# Minibinder variants against a putative L-fucose mutarotase

The target was a putative L-fucose mutarotase from Mobilicoccus.

Target sequence: MLRHIPSVLSPDLVKALMEMGEGDEIVLGEAGLPAHSVHPQVLRADGVEIVDLLAAVLELMPLDMTSDEQVILLGDDDGNPPPSWERYEPLFAGDVEVAALPRAGFYENMVGAAVVVVTGTRERGSSIVLRKGALD

Starting binder sequence: SHRVVAETIADYLRELRRAGVGAEALRKVDSFLHWAERNGREVVFIDVSPRGGKKRIVITYRRKDDRSKSLKHSIIDPNPLPN

A model of the two together, with the target as the first chain:
Amino acid sequence: MLRHIPSVLSPDLVKALMEMGEGDEIVLGEAGLPAHSVHPQVLRADGVEIVDLLAAVLELMPLDMTSDEQVILLGDDDGNPPPSWERYEPLFAGDVEVAALPRAGFYENMVGAAVVVVTGTRERGSSIVLRKGALD
Amino acid sequence: SHRVVAETIADYLRELRRAGVGAEALRKVDSFLHWAERNGREVVFIDVSPRGGKKRIVITYRRKDDRSKSLKHSIIDPNPLPN
Repeated sequence: MLRHIPSVLSPDLVKALMEMGEGDEIVLGEAGLPAHSVHPQVLRADGVEIVDLLAAVLELMPLDMTSDEQVILLGDDDGNPPPSWERYEPLFAGDVEVAALPRAGFYENMVGAAVVVVTGTRERGSSIVLRKGALD
Repeated sequence: SHRVVAETIADYLRELRRAGVGAEALRKVDSFLHWAERNGREVVFIDVSPRGGKKRIVITYRRKDDRSKSLKHSIIDPNPLPN
């Protein structure tokens, strides 16, 4: 492993994060996410929980503060934040704009992502999208 | 853009209706405000701005248990973004 790179990040995922352009999205998906049927670039992190992966990604990847939202949650049937948001919200040190989408809308948005990571997290509604910003 | 500050869910919904927010968006705001109440969040204000012939609604809130934590902004009635 390299210095300063969280060990939970695989080499392939670090490469994907480096290759993402400004405005590109990464999906951190629960284990049951139908990623292969929706997206051509899928990475696997089977032994990793989304909350740990999210923390690691946020250490490396800036968020696109020029966009309408930086975070998309897999919302409940009413489009409200899922229970997983309780654990994710504290990981965002600054102000962020968040959208919660019902499942169908979340999957539609996922089609345009740069990369989808399928994790070991089994909790339904734990999937989350981040939009990469400029590095400077 | 127009910022609404109110003390109750009913007051927020009344002010948003006066600001031209349609019934479907009001229902989603109502749902989110009840979510915030159930989940220990305090709504600070709601911003309404025009966006492509519709209203963009952003609800700003914080955790009641630690008000020093950063604000979060929930977008109501989001559209999928083009890539």

All structures and binding outcomes described here were computed predictions, and none came from an experiment.

## N39H

With N39H, predicted binding improved over the starting design. Binder position 39 lay in the second helix, where asparagine had only grazed target E86, and histidine made similarly marginal contact. An imidazole ring can donate a hydrogen bond to a carboxylate, but no steady bond appeared, so the contacts did not explain the gain. This mutant became the baseline, the best design so far and the parent for the next change.

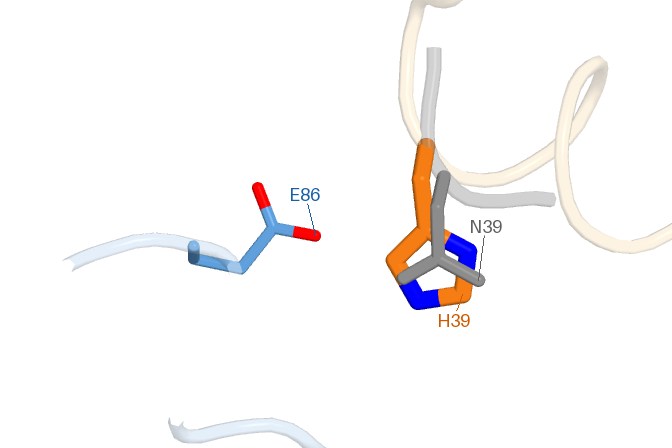
Close-up of N39H with target E86, showing the old side chain in gray, the new one in orange and the target residue in blue. Throughout, dashed lines are the polar contacts of just the one model drawn; the text goes by what most predictions agree on, which may be fewer bonds.

## F45Y

Per the model, F45Y probably left recognition of the target intact. Neither phenylalanine nor tyrosine at this position in the binder's second strand made steady contact with the target. The change preserved the aromatic ring and added a hydroxyl that found no partner across the interface, which likely explained the lack of effect. The baseline kept F45.

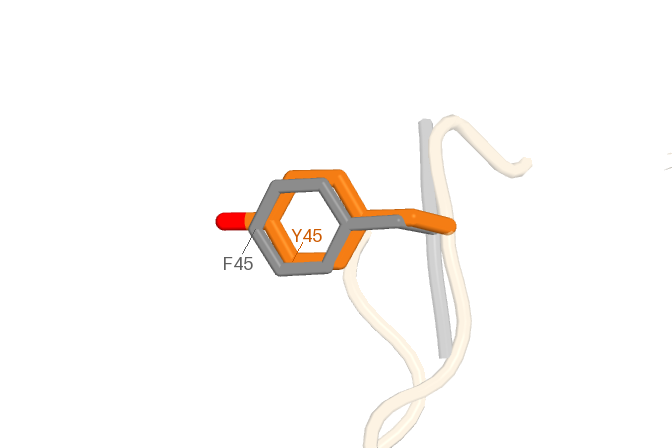
Close-up of F45Y, with no target residue near enough to be drawn.

## R63Y

For the R63Y mutant, predicted binding to the target persisted essentially unchanged. R63, in the binder's third strand, had lain against target E89 and formed a salt bridge with it. Tyrosine kept the packing but had no charge to pair with the glutamate, and binder K72 also lost contact with target W85. The salt bridge seemed dispensable, perhaps because binder R41 offered E89 another positive partner. R63 was retained.

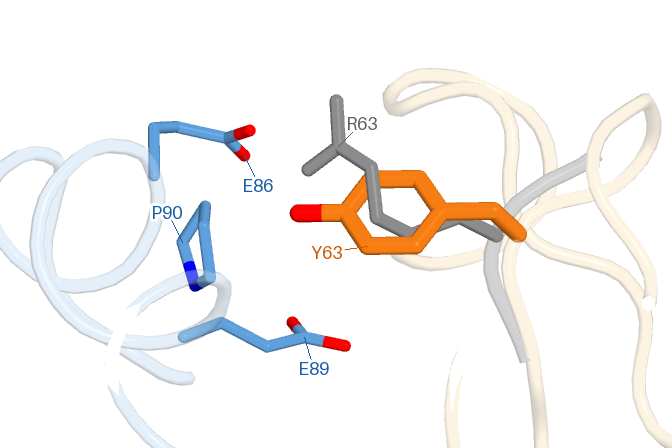
Close-up of R63Y with target E86, E89 and P90.

## H73F

Taken alone, H73F gave a mutant that was predicted to bind more tightly than the baseline. H73, in the binder's fourth strand, had made backbone hydrogen bonds with target V96 and V98 and rested against V96 and E97. With phenylalanine the pose shifted, and the new ring packed against target P81 and A100. Those nonpolar side chains plausibly suited a hydrophobic ring better than a polar imidazole.

The strand pairing slid by one residue, so that binder K72 now made the backbone bonds to target V96 and V98. Binder L71 lost its backbone bond to target D95, and K72 left target W85. Binder S31 and F32 gained backbone bonds to target N80, while binder R56 traded a hydrogen bond to the backbone of target D68 for packing against that residue. The gain could therefore have come from the new pose as well as from the ring itself. The mutant, carrying N39H and H73F, became the baseline.

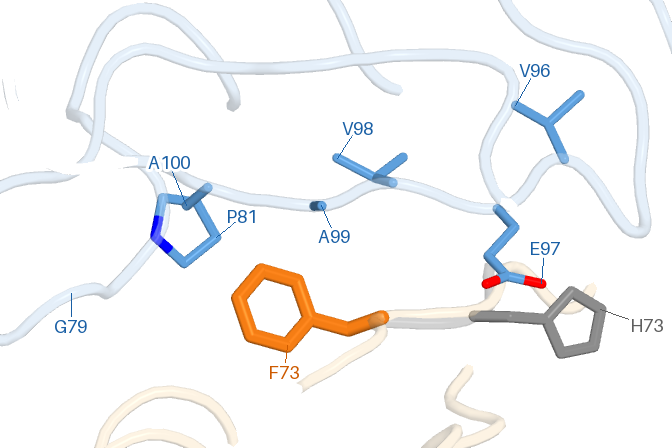
Close-up of H73F with target G79, P81, V96, E97, V98, A99 and A100.

## A19L

After A19L, the binder's computed affinity was on a par with the baseline's. Position 19 belonged to the binder's first helix and had no steady contact with the target as either alanine or leucine. Extra hydrophobic bulk generally helps an interface when it can be buried against the partner, and this site apparently offered no such opportunity. The change was not kept.

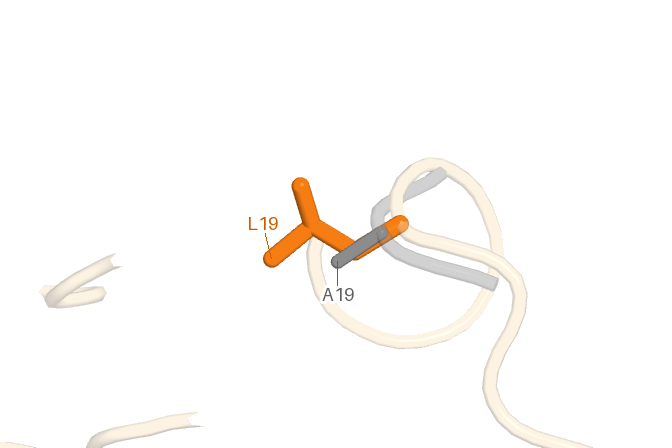
Close-up of A19L, which had no target residue close enough to draw.

## R41K

With R41K in place, the target was predicted to be engaged about as well as by the baseline. R41, in the binder's second strand, had formed salt bridges with E86 and E89 on a target helix, and lysine kept both. Elsewhere, binder R63 lost its packing and salt bridge with target E89, while binder L71 gained contact with target V96. Either positive side chain seemed adequate for this acidic pair. The baseline kept arginine.

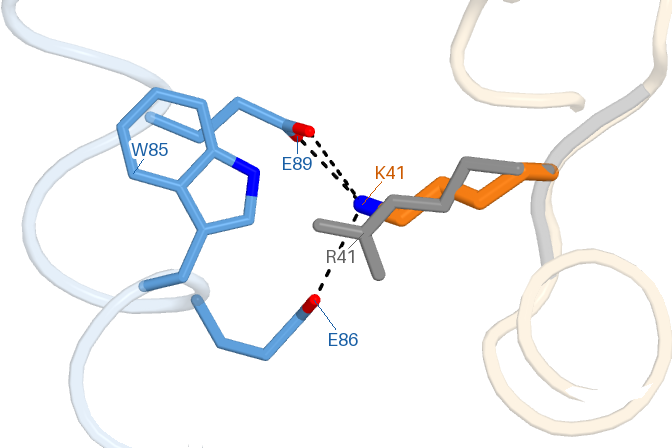
Close-up of R41K with target W85, E86 and E89.

## F32T

With F32T, predicted binding held steady. F32, in the binder's second helix, had packed against target P81 and made a backbone hydrogen bond to target N80. The smaller, polar threonine gave up the proline contact but still hydrogen-bonded to N80. Binder R51 also gained packing against target D68 and a salt bridge with target E69. The ring at position 32 appeared nonessential, although those other gains could have masked a cost. F32 stayed.

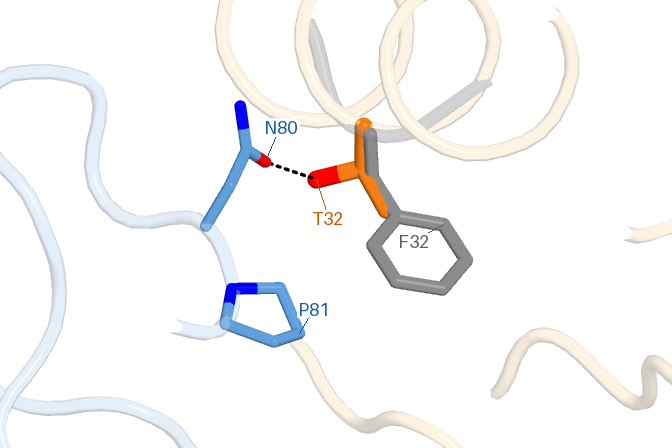
Close-up of F32T with target N80 and P81.

## R51K

Per the model, R51K probably made little difference to recognition of the target. R51, in the binder's second strand, had formed a salt bridge with D68 in a target loop, and lysine formed the same bridge. As at position 41, the exchange preserved a positive charge on a long, flexible side chain, which was probably enough for an acidic partner. The change was not carried forward.

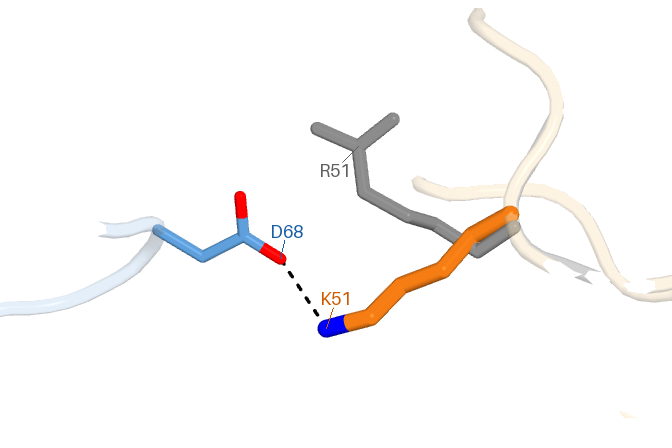
Close-up of R51K with target D68.

## F73Y

For the F73Y mutant, modelled binding remained about level with the baseline. Tyrosine kept the phenylalanine's packing against target P81 and A100, added contact with target V98 and hydrogen-bonded to the backbone of target G79. Binder S31 lost its backbone bond to target N80. The tie suggested that the six-membered ring shared by both residues was the useful feature, with the hydroxyl accommodated but giving no net benefit. The baseline kept F73.

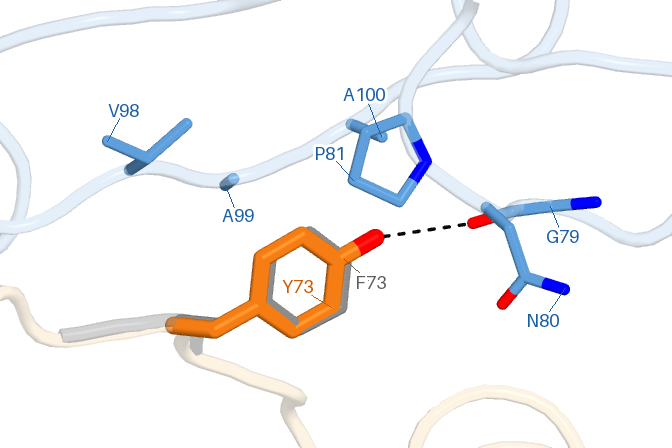
Close-up of F73Y with target G79, N80, P81, V98, A99 and A100.

## R56G

Taken alone, R56G gave a mutant expected to bind about as tightly as the baseline. R56, in the binder's third strand, had packed against target D68 and formed salt bridges with target D68 and E97. Glycine, with no side chain, made no steady target contact. Binder R51, however, gained packing against D68 and a salt bridge with E97. One arginine appeared to cover for the other, which could explain why so drastic a change was tolerated. R56 was retained.

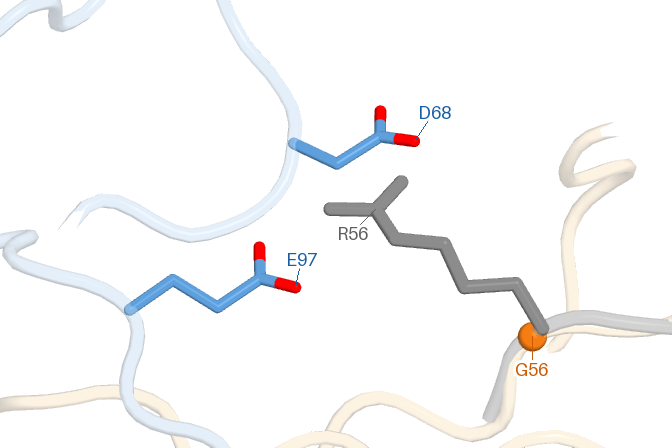
Close-up of R56G with target D68 and E97.

## W35Y

After W35Y, the binder showed rough parity with the baseline in predicted affinity. W35, in the binder's second helix, had lain against target N80, P81 and W85. The smaller tyrosine ring kept N80 and P81 but no longer reached W85.

Among the other binder residues, H39 gained a hydrogen bond to target E86, R51 a salt bridge with target E69 and S74 a hydrogen bond to the same E69. Binder S31 lost its backbone bond to target N80, and binder R63 stopped packing against target E89. Either aromatic residue seemed able to cover the target loop, and the new polar contacts may have offset the losses. W35 stayed.

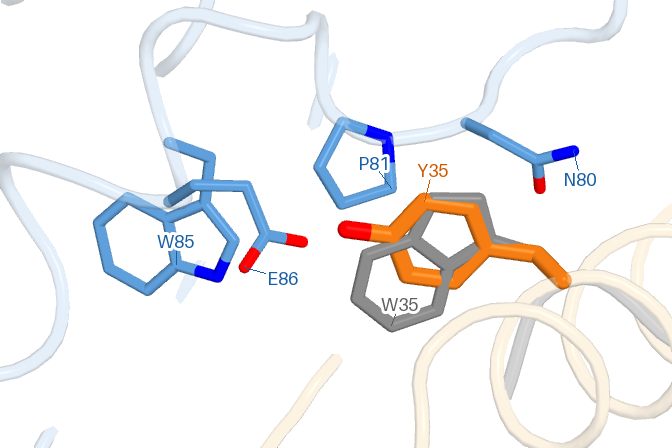
Close-up of W35Y with target N80, P81, W85 and E86.

## L71M

With L71M in place, the target was engaged about as well as by the baseline, according to the prediction. L71, in the binder's fourth strand, had packed against target W85. The longer, more flexible methionine kept that contact and also reached target E89 and V96, while binder K69 lost its hydrogen bond to the backbone of target P90. Both hydrophobic residues seemed to fit, and the wider reach brought no evident advantage. The baseline kept leucine.

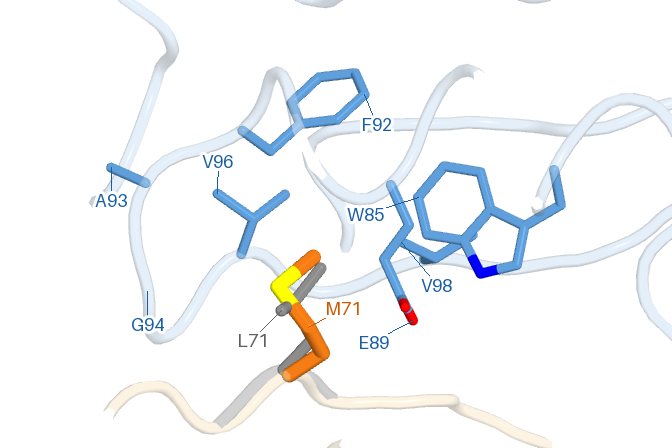
Close-up of L71M with target W85, E89, F92, A93, G94, V96 and V98.

## K69M

With K69M, computed binding stayed about the same. K69, in the binder loop before the fourth strand, had hydrogen-bonded to the backbone of target P90 and F92 and rested against target A93 and G94. Methionine preserved the packing but lacked the amino group needed for those bonds.

Binder S31 and F32 also lost their hydrogen bonds to target N80, while binder K28 gained a salt bridge with target D77 and packing against D77 and D78. The lysine's bonds either mattered little or were balanced by this rearrangement. The change was not adopted.

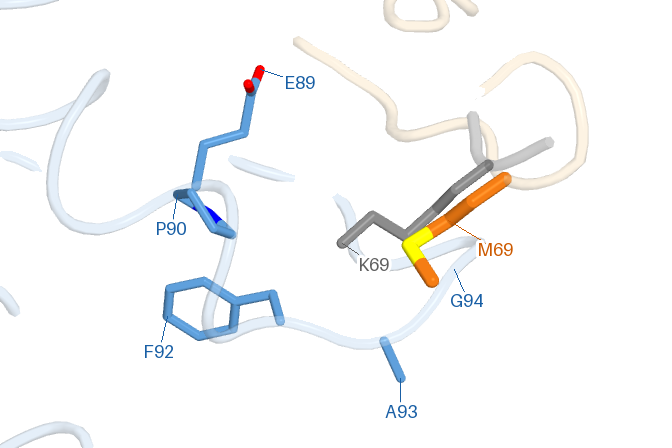
Close-up of K69M with target E89, P90, F92, A93 and G94.

## L71I

Per the model, L71I probably preserved recognition of the target. Isoleucine, which branches closer to the backbone than leucine, left target W85 and packed against target E89 and V96 instead. Binder S74 gained a hydrogen bond to target E69, and binder S31 lost its backbone bond to target N80. Together with L71M, this suggested that the site accepted hydrophobic side chains of several shapes and did not depend on their touching W85. L71 stayed.

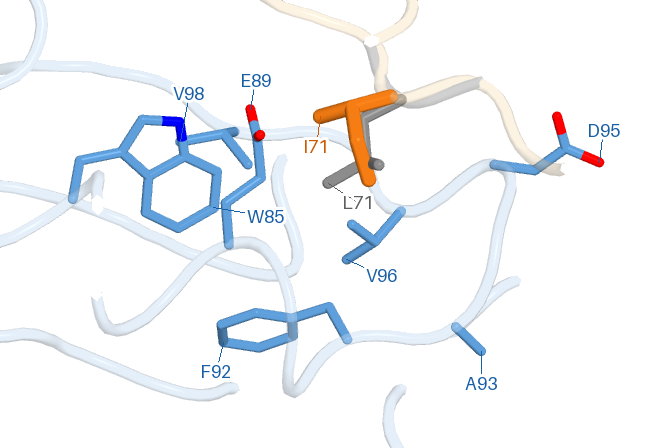
Close-up of L71I with target W85, E89, F92, A93, D95, V96 and V98.

## F32M

For the F32M mutant, binding to the target was predicted to be largely unchanged. Methionine reproduced both of the phenylalanine's contacts, the backbone hydrogen bond to target N80 and the packing against target P81. Binder R51 and S74 gained a salt bridge and a hydrogen bond, respectively, with target E69, while binder S31 lost its backbone bond to N80. As with threonine, an aromatic ring seemed unnecessary at this helix position. The baseline kept F32.

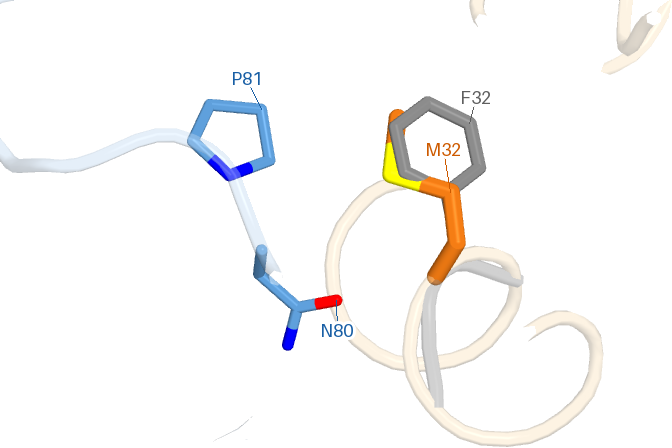
Close-up of F32M with target N80 and P81.

## Y61F

Taken alone, Y61F yielded a mutant predicted to bind roughly as tightly as the baseline. Y61, in the binder's third strand, had hydrogen-bonded to target W85 and E89 and packed against E89. Without the hydroxyl, phenylalanine only brushed those residues. Binder R63 lost its salt bridge with E89, and binder K69 lost its bond to the backbone of target P90, but binder L71 gained packing against target G94 and V96. The polar contacts may have been worth little, since exposed hydrogen bonds compete with water, or the added packing may have compensated. Y61 was retained.

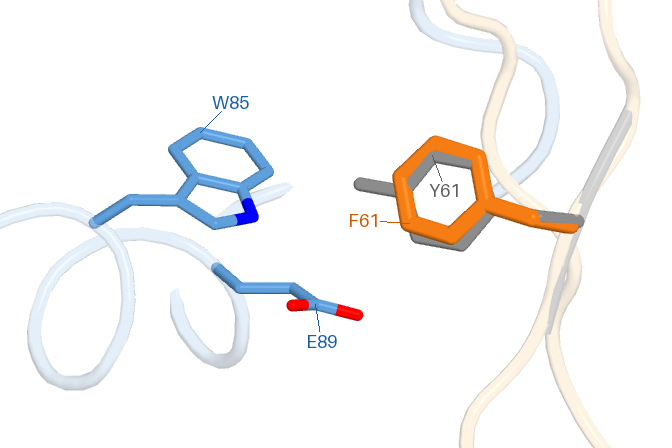
Close-up of Y61F with target W85 and E89.

## F32Y

After F32Y, the binder's predicted affinity was comparable to the baseline's. Tyrosine kept the backbone bond to target N80 and the packing against target P81, and its hydroxyl found no target partner. Binder R51 gained a salt bridge with target E69. Binder S31 lost its backbone bond to N80, and binder W35 and Y61 lost their packing and hydrogen bond, respectively, with target W85. Position 32 thus appeared permissive toward small polar, flexible nonpolar and aromatic residues alike. The change was not kept.

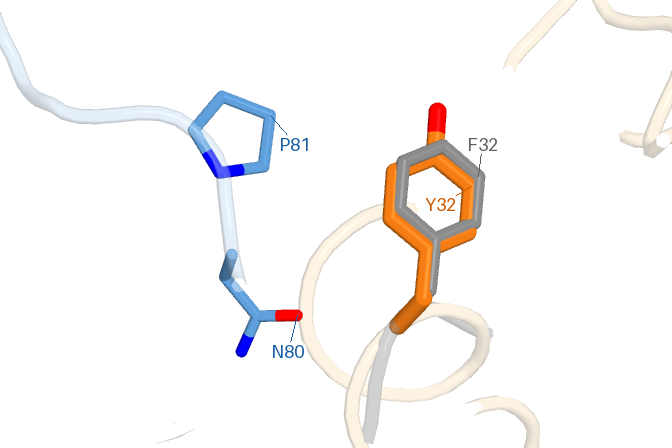
Close-up of F32Y with target N80 and P81.

## The final design

The best design carried N39H and H73F. It was predicted to bind far better than the starting design, and its interface was modelled with confidence.

Final binder sequence: SHRVVAETIADYLRELRRAGVGAEALRKVDSFLHWAERHGREVVFIDVSPRGGKKRIVITYRRKDDRSKSLKFSIIDPNPLPN

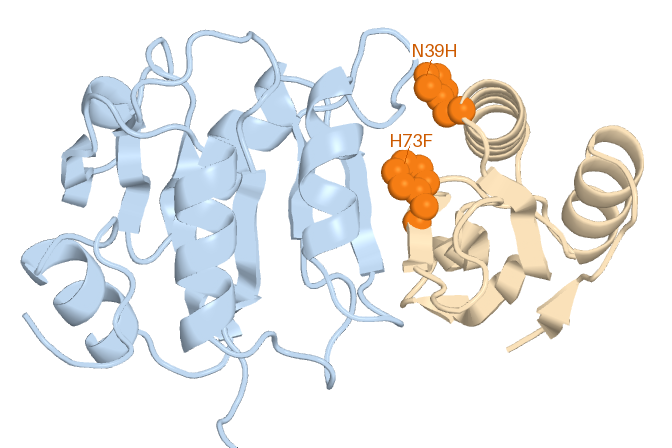
The whole final complex, with the target in pale blue, the binder in pale orange and the side chains that differ from the start as orange spheres.

## What the predictions favored

The favored interface paired the binder's fourth strand with a target strand, through backbone bonds from binder S70 to target D95, binder K72 to target V96 and V98, and binder S74 to target V98. At binder position 73, the predictions favored phenylalanine or tyrosine against target P81 and A100. Position 71 accepted leucine, methionine or isoleucine.

The binder's second helix covered target N80, P81 and W85, with hydrogen bonds from S31 and an aromatic residue, tryptophan or tyrosine, at position 35. Position 32 tolerated varied chemistry. Histidine was preferred to asparagine at position 39, for reasons the contacts left unclear.

Positive binder residues met the target's acidic patches, with R41 and R63 facing E86 or E89, and R51 and R56 facing D68 or E97. Lysine served equally well at 41 and 51. The charges at 56, 63 and 69 and the hydroxyl at 61 could each be removed without a clear predicted cost, but they were never removed together.

No mutant was predicted to be clearly worse than its baseline, so the evidence on what to avoid was limited. The predictions argued against returning to H73 or N39, and gave no reason to enlarge residues away from the target, such as those at 19 and 45. They also discouraged judging a change by its added contacts alone, since F73Y and L71M both touched more of the target without improving predicted binding.